Binder variants against a Pseudonocardia STAS domain

The target is a STAS domain-containing protein from Pseudonocardia. Its site combines a helix bearing both charged and nonpolar side chains with nearby strands and loops.

Target sequence: MTLAESAPMGIAVPAAGFYTITLRGSLDRVVGARLLRLVDARLQMAAYGHAVTRHVLLDVGGLDAVDPGGEAALRHAAHACDRRGITLDLVGAAAVGPHLGIGARQALARYRSFPDVPTAVAALTD

Starting minibinder, 72 residues: MTPNERRLAALMAEFKRLSREDKRIGGASNVPIETALAVTFFRIVETVDKVAEERGVDDTALLRKVLRYRDH

Co-folded model of the target and the binder:
């Protein structure tokens, strides 16, 4: 029996003001709910002065699927960041796009994407 | 206490310790401390999921409770 993989979610702070969430496998409703919990929690940490957060990077280069539930979660995460004046950008969307279905590719195409985290940090640092 | 509950208590204690250290540095960005906070918090989220399952309670409600108590 082949298990359907849910991505382990990873996090990093690659530079001051940056918070990276890495996704692997399928971005569906379940993984999307976890993504929203992490984003909400990070935004609350920032609101209480525990961490400076100006940019959220979502590394999607390890995804092999995005369904409508995952798309909705991504939209909600982006809206939550935007309400706080925090950017949400993708990492790796162009490289993974050819391996995704057309709907998933179009969903990710709504967002600015950088090829890697160092490039995103360089571009977004004032 | 279950093993997951003991783990959660230990993670919360570490989170509080790191939060005090971060505030002591006083607004200066410190990537190592912020990284440790982010990692510890990620593990808190994972452990809350397990504790909520064990207790048969809503994991989102439990997590919000834990986040509110981190400053005590």
């Amino acid at each position: 029996m082949t298990l359907a993989e849910s991505a382990p979610m990873g996090i990093a702070v690659p530079a001051a003001g940056f918070y990276t969430i890495t996704l692997r496998g399928s971005l569906d409703r379940v993984v999307g709910a976890r993504l929203l919990r992490l984003v909400d929690a990070r935004l609350q940490m920032a609101a209480y002065g525990h961490a400076v957060t100006r940019h959220v990077l979502l590394d999607v280069g390890g995804l092999d699927a995005v369904d409508p539930g995952g798309e909705a979660a991504l939209r909600h995460a982006a809206h939550a960041c935007d309400r706080r004046g925090i950017t949400l950008d993708l990492v790796g969307a162009a490289a993974v796009g050819p391996h995704l279905g057309i709907g998933a590719r179009q969903a990710l195409a709504r967002y600015r994407s950088f090829p890697d985290v160092p490039t995103a940090v360089a571009a977004l640092t004032d | 206490m279950t093993p997951n509950e003991r783990r959660l208590a230990a993670l919360m204690a570490e989170f509080k310790r790191l939060s005090r250290e971060d505030k002591r540095i006083g607004g200066a960005s410190n990537v190592p401390i912020e990284t440790a906070l982010a990692v510890t918090f990620f593990r808190i989220v994972e452990t809350v999921d397990k504790v909520a399952e064990e207790r048969g309670v809503d994991d989102t409600a439990l997590l919000r409770k834990v986040l509110r108590y981190r400053d005590h």

All structures here are computed, so every effect on binding is a prediction rather than a measurement. Each design is compared with the parent sequence, the best one up to that point. Target residues are labeled as such, and all other residues and all swaps are the binder's.

1. E34A and D71L replace acidic residues in helices 2 and 3. Their old contacts are unknown because the start cannot be placed reliably on the target. The pair is predicted to be helpful, and this design becomes the parent sequence. Ala34 rests against target Val13, while Leu71 lies against target His50 and hydrogen-bonds to it through its own backbone. Nonpolar side chains probably cost less to bury here than carboxylates, though neither swap is tested alone.

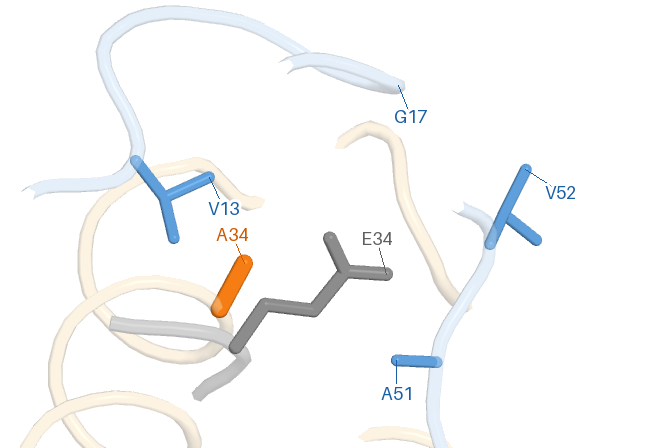
E34A near target Val13, Ala51 and Val52, with the old side chain gray, the new one orange and target residues blue. Each close-up shows one of several predicted models, with close polar atoms joined by dashes; the discussion ignores those that don't recur across predictions.

2. T35W and A38V alter helix 2. Thr35 touches target Leu3 and hydrogen-bonds to the backbone of target Val13, and Ala38 meets target Tyr19. The prediction is that these swaps are very harmful, so neither is kept. No dependable binding arrangement emerges. Added bulk may hold the helix away from the target, and tryptophan also lacks threonine's hydroxyl.

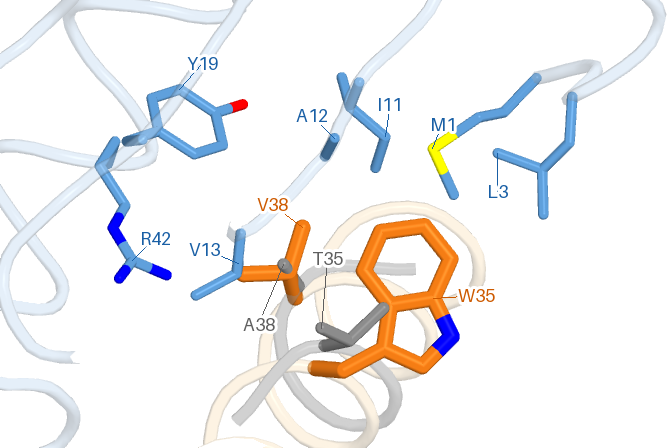
T35W and A38V with target Leu3, Val13 and Tyr19.

3. S29G, F41M and D59P come together. Loop residue Ser29 has no consistent partner, Phe41 lies against target Ala41 and Met45, and Asp59 forms a salt bridge with target Arg37. Predicted to be very helpful, all three enter the parent sequence. Gly29 grazes target Ala16, Met41 keeps the ring's partners, and Pro59 leans on target Arg37. Elsewhere, Val31 meets target Ala16, and Ser19 and Thr60 gain hydrogen bonds to target His50 and Arg37, respectively. Flexible methionine and a proline early in helix 3 may seat the binder better, but the credit is shared.

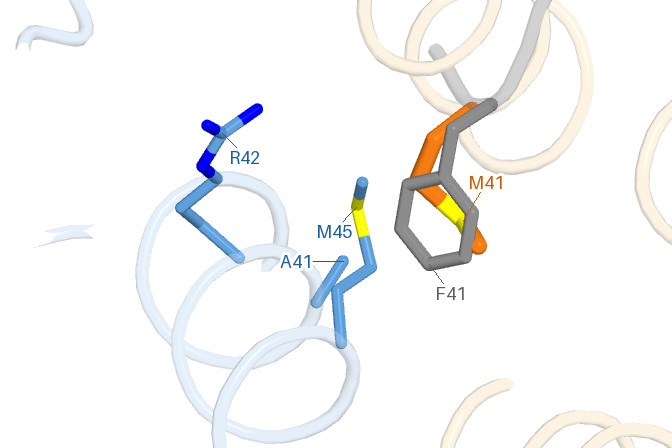
F41M beside target Ala41, Arg42 and Met45.

4. A34G and L71E change Ala34, which brushes target Val13, and Leu71, which contacts target Tyr48 and His50. This combination is predicted to be very harmful and is dropped. Neither new residue holds a contact. Leu37 reaches target His50, but Phe15 and Ser19 lose their interactions with it, and Val31 leaves target Ala15. Glycine may loosen helix 2, while glutamate probably suits leucine's aromatic surroundings poorly.

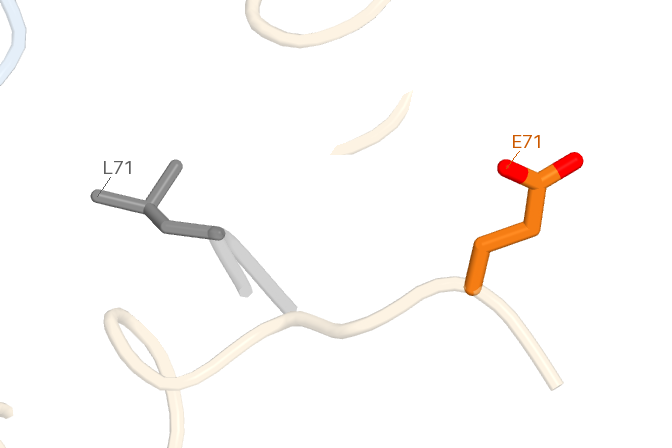
L71E with the old binder laid onto the new pose and no target residue near enough to draw.

5. A38L and P59Y replace the residues facing target Tyr19 and Arg37, respectively. Their predicted effect is very harmful, and the parent sequence stands. The variant cannot be positioned with confidence, so its contacts are unknown. Crowding at position 38 would agree with design 2, although exchanging a rigid proline for a large ring could also matter.

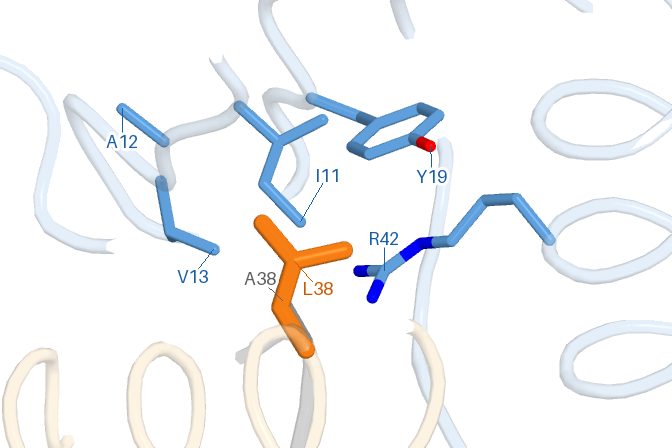
A38L among target Val13, Tyr19 and Arg42.

6. S19Q and V39I enlarge Ser19, hydrogen-bonded to target His50, and Val39, which sits against target Ala4. The swaps are predicted to be harmful and are not retained. Gln19 keeps the hydrogen bond and also presses against target His50, while Ile39 reaches both target Leu3 and Ala4. These added contacts do not explain the decline.

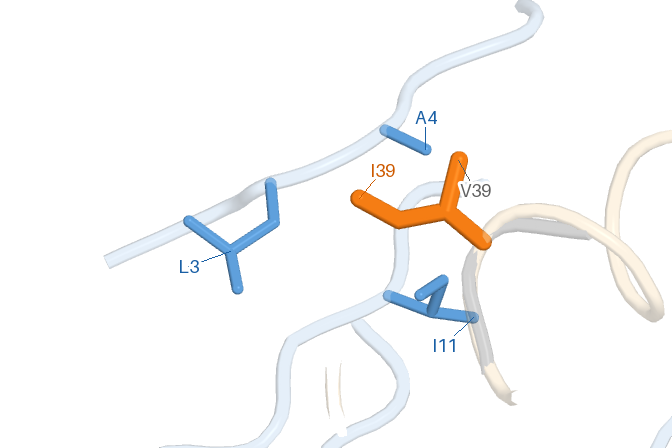
V39I next to target Leu3, Ala4 and Ile11.

7. A34E and R68P affect light contacts, Ala34 with target Val13 and Arg68 with target Tyr48. Together they are predicted to be harmful, leaving the parent sequence in place. Glu34 hydrogen-bonds to the backbone of target Val52, and Pro68 has no lasting partner. Asp49 pairs with target Arg34, and Tyr69 meets target Tyr48 and His50, while Leu71 loses its packing against that histidine. Proline may distort helix 3 and shift Leu71, though the restored charge at position 34 could contribute.

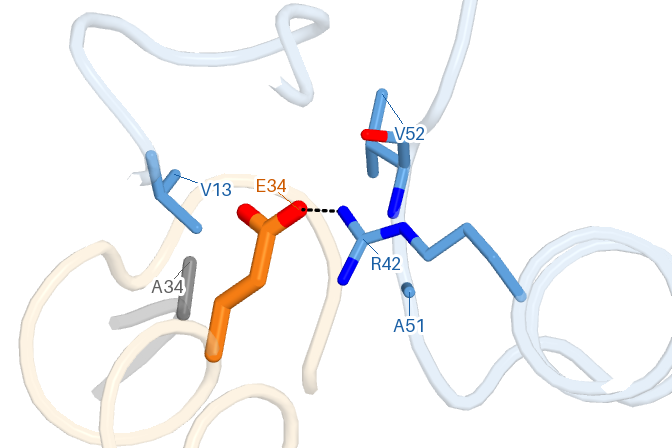
A34E with target Val13, Arg42 and Val52.

8. G29L, E46T and L71M span three regions. Gly29 skims target Ala16, Glu46 hydrogen-bonds to target Ser6, and Leu71 engages target Tyr48 and His50. The set is predicted to be harmful and is left behind. Leu29 adds no contact, and Thr46 only grazes target Ser6, probably being too short for the bond. Met71 spreads across target Gln44, Met45, Tyr48 and His50 but lacks leucine's backbone hydrogen bond. The two lost bonds may outweigh the wider contact.

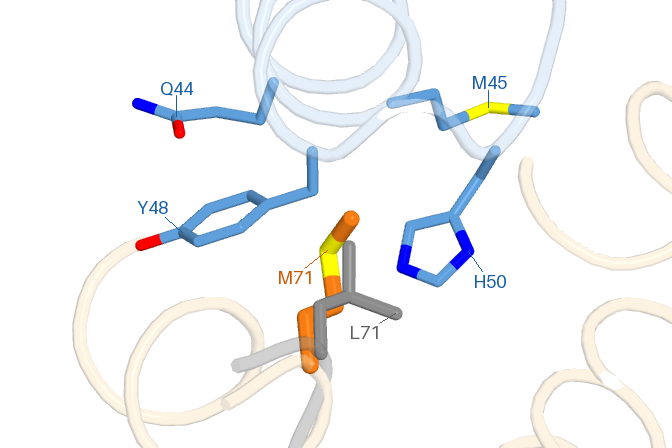
L71M among target Gln44, Met45, Tyr48 and His50.

9. F15P and F42V remove two aromatic rings. Phe15 contacts target Met45 and His50, while Phe42 covers target Ala4, Glu5, Ser6, Ile11 and Leu38. A very harmful effect is predicted, and both swaps are discarded. Pro15 retains only target Met45, and Val42 only target Ile11 and Leu38. Ser19, Ala34 and Leu37 gain contacts, but Val31, Thr60 and Leu71 lose some. Proline within helix 1 may disturb the fold, with the smaller side chains possibly adding to the cost.

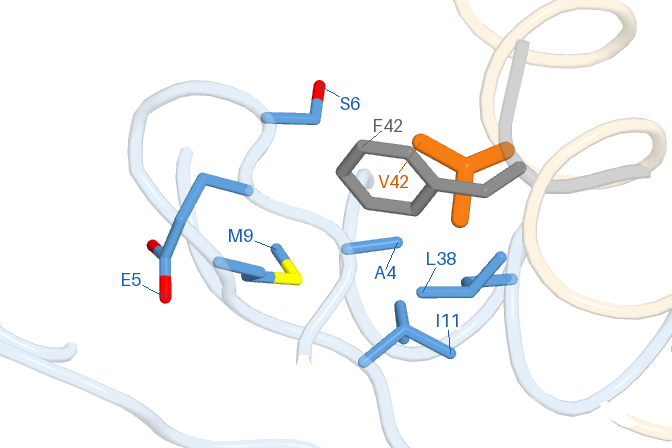
F42V near target Ala4, Ser6, Ile11 and Leu38.

10. V31F and A38Q change Val31, which rests on target Ala15 and Ala16, and Ala38, beside target Tyr19. The parent sequence stays, since the pair is predicted to be very harmful. Phe31 touches target Val13 and Ala15, and Gln38 reaches target Val13, Tyr19 and Arg42. Asp49 gains a salt bridge to target Arg34, but Val39 leaves target Ala4. The larger side chains plausibly push helix 2 out of position.

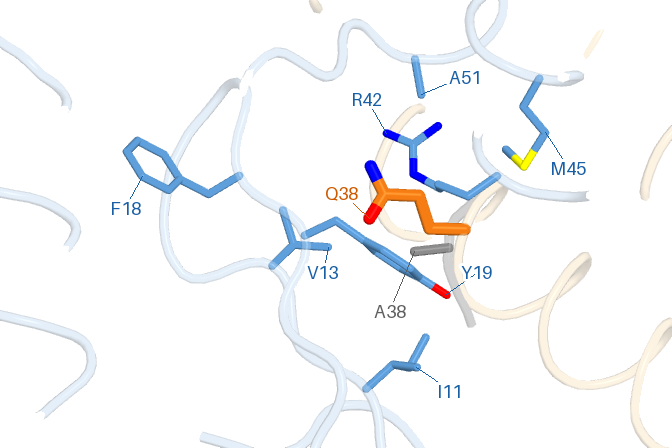
A38Q with target Val13, Tyr19, Arg42 and Met45.

11. K23S, R43F and L71V are combined. Lys23 brushes target Gly49 and His50, Arg43 brushes target Ala4 and Glu5, and Leu71 sits against target Tyr48 and His50. Predicted to be very harmful, the swaps go no further. Ser23 skims target His50 and Phe43 meets target Ala4, but Val71 merely grazes target Gln44. Although Asp49 pairs with target Arg34, Phe15, Ser19 and Val31 lose the same contacts as in design 4. Both designs replace Leu71, suggesting that it helps hold helix 1 against the target.

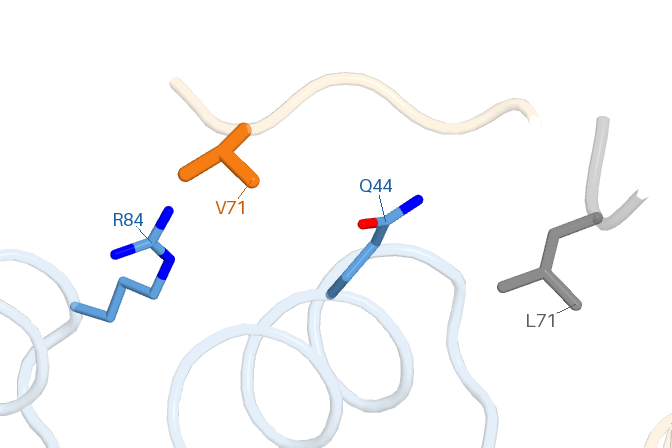
L71V near target Gln44 and Arg84, with the old binder laid onto the new pose.

12. F15N, A38I and F42P alter the contacts of Phe15 with target Met45 and His50, Ala38 with target Tyr19, and Phe42 with the target's strands and its Leu38. The trio is predicted to be very harmful and is set aside. The complex is too uncertain to read contacts from. A proline in the middle of helix 2, crowding at position 38 and loss of the ring at position 15 are all plausible causes.

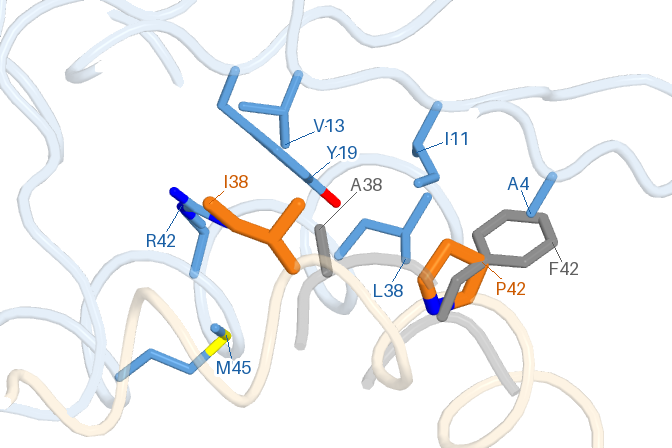
F42P and A38I laid onto the parent sequence's pose, near target Ile11, Tyr19 and Leu38.

13. R64S and R68S shorten two helix 3 arginines that lightly touch target Asp40 and Tyr48, respectively. The change is predicted to be harmless, with essentially no gain, so the parent sequence remains. Ser64 has no regular partner, and Ser68 still skims target Tyr48. These peripheral charges appear to contribute little.

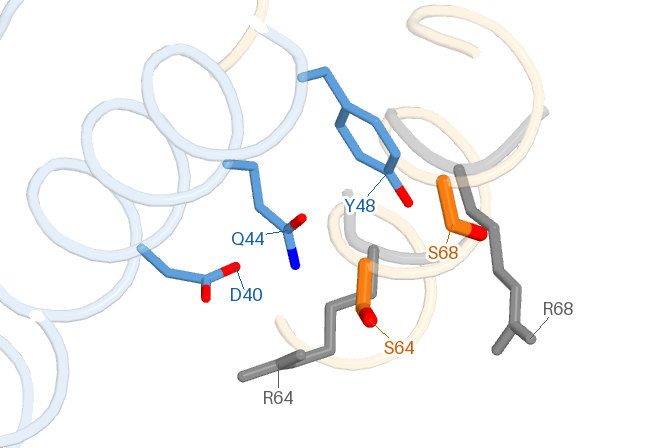
R64S and R68S beside target Asp40, Gln44 and Tyr48.

14. D22Y and R70L replace charged residues in helices 1 and 3, neither in sustained contact with the target. The pair is predicted to be helpful and joins the parent sequence. Tyr22 settles against target His50, which Leu70 also brushes. His72 gains a hydrogen bond to target Tyr48, while Ala38 loses contact with target Tyr19. Enclosing the target histidine more fully may explain the gain, though the swaps are not separated.

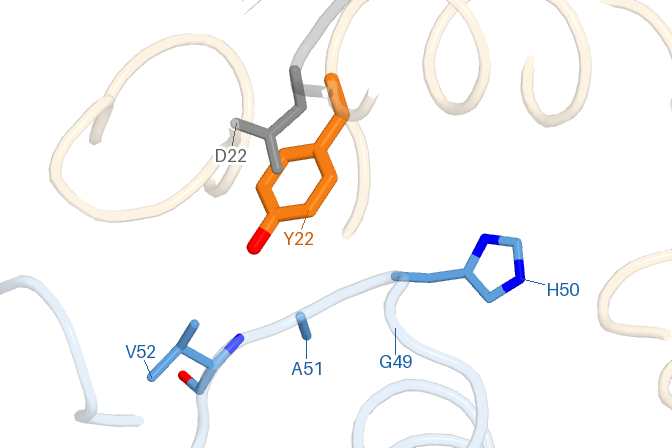
D22Y near target Gly49, His50 and Ala51.

15. F42N and H72W change Phe42, spread over target Ala4 to Ser6, Met9 to Ile11 and Leu38, and His72, which touches and hydrogen-bonds to target Tyr48. The predicted effect is harmless but no improvement, and the swaps are not adopted. Asn42 keeps target Ile11 and Leu38 and hydrogen-bonds to the backbone of target Met9. Trp72 contacts target Tyr48 without the bond. Thr35, Val39 and Arg43 lose contacts along target Leu3 to Glu5, while Ala38 and Val39 gain target Tyr19 and Ile11, respectively. The new interactions may offset the lost ring.

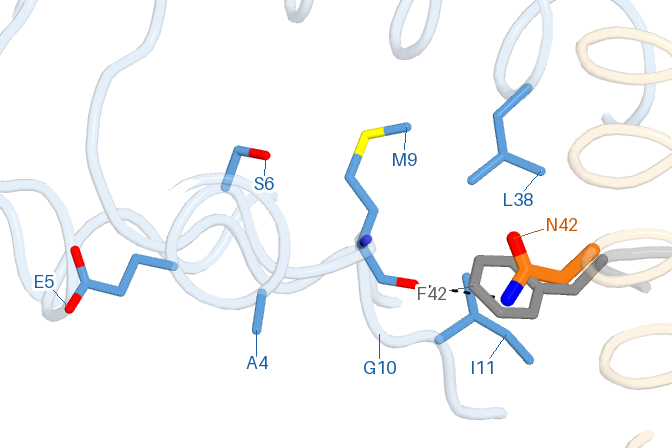
F42N with target Met9, Gly10, Ile11 and Leu38.

16. V45A and L67Y act on Val45, against target Leu38, and Leu67, against target Ala41 and Gln44. These swaps are predicted to be harmful and are not kept. Ala45 no longer reaches the target. Tyr67 retains leucine's partners and adds contact and a hydrogen bond with target Asp40, and Ala38 regains target Tyr19. A gap beside target Leu38 may cost more than these additions repay, or tyrosine may fit less comfortably.

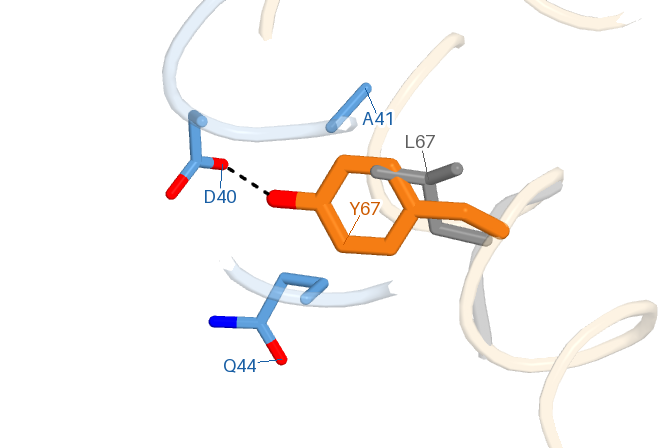
L67Y beside target Asp40, Ala41 and Gln44.

Design 14 is the best overall and is predicted to be far better than the start. It carries D22Y, S29G, E34A, F41M, D59P, R70L and D71L, and its interface is modeled with confidence.

Final sequence: MTPNERRLAALMAEFKRLSREYKRIGGAGNVPIATALAVTMFRIVETVDKVAEERGVDPTALLRKVLRYLLH

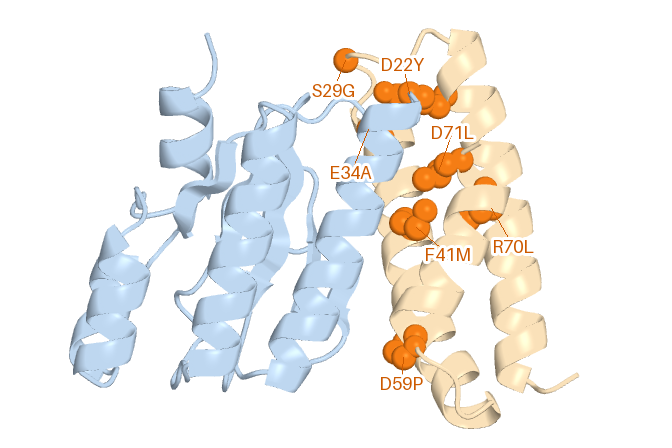
The final complex, with the target pale blue, the binder pale orange and side chains that differ from the start as orange spheres.

The predictions favor a binder that surrounds target His50 with aromatic rings at positions 15 and 22, a small hydrogen-bonding residue at 19 and leucine at 71. Along the target helix they favor nonpolar Met41, Val45 and Leu67, with Pro59, Thr60 and Leu63 gathered at target Arg37. Asp49 forms salt bridges with target Arg34 and Arg37, although the first also appears in poorer designs. On the target's strands, Thr35, Val39 and Phe42 supply packing, and Arg43 and Glu46 supply hydrogen bonds. Asparagine is tolerated at 42 alongside Trp72, as are serines at 64 and 68.

Alanine is favored at 34 and 38, and every design with a larger residue at 38 is predicted to fare much worse. The predictions also argue against replacing Leu71 or putting proline within the helices at 15, 42 or 68. Because the swaps always come in groups, each of these preferences is an inference from combinations.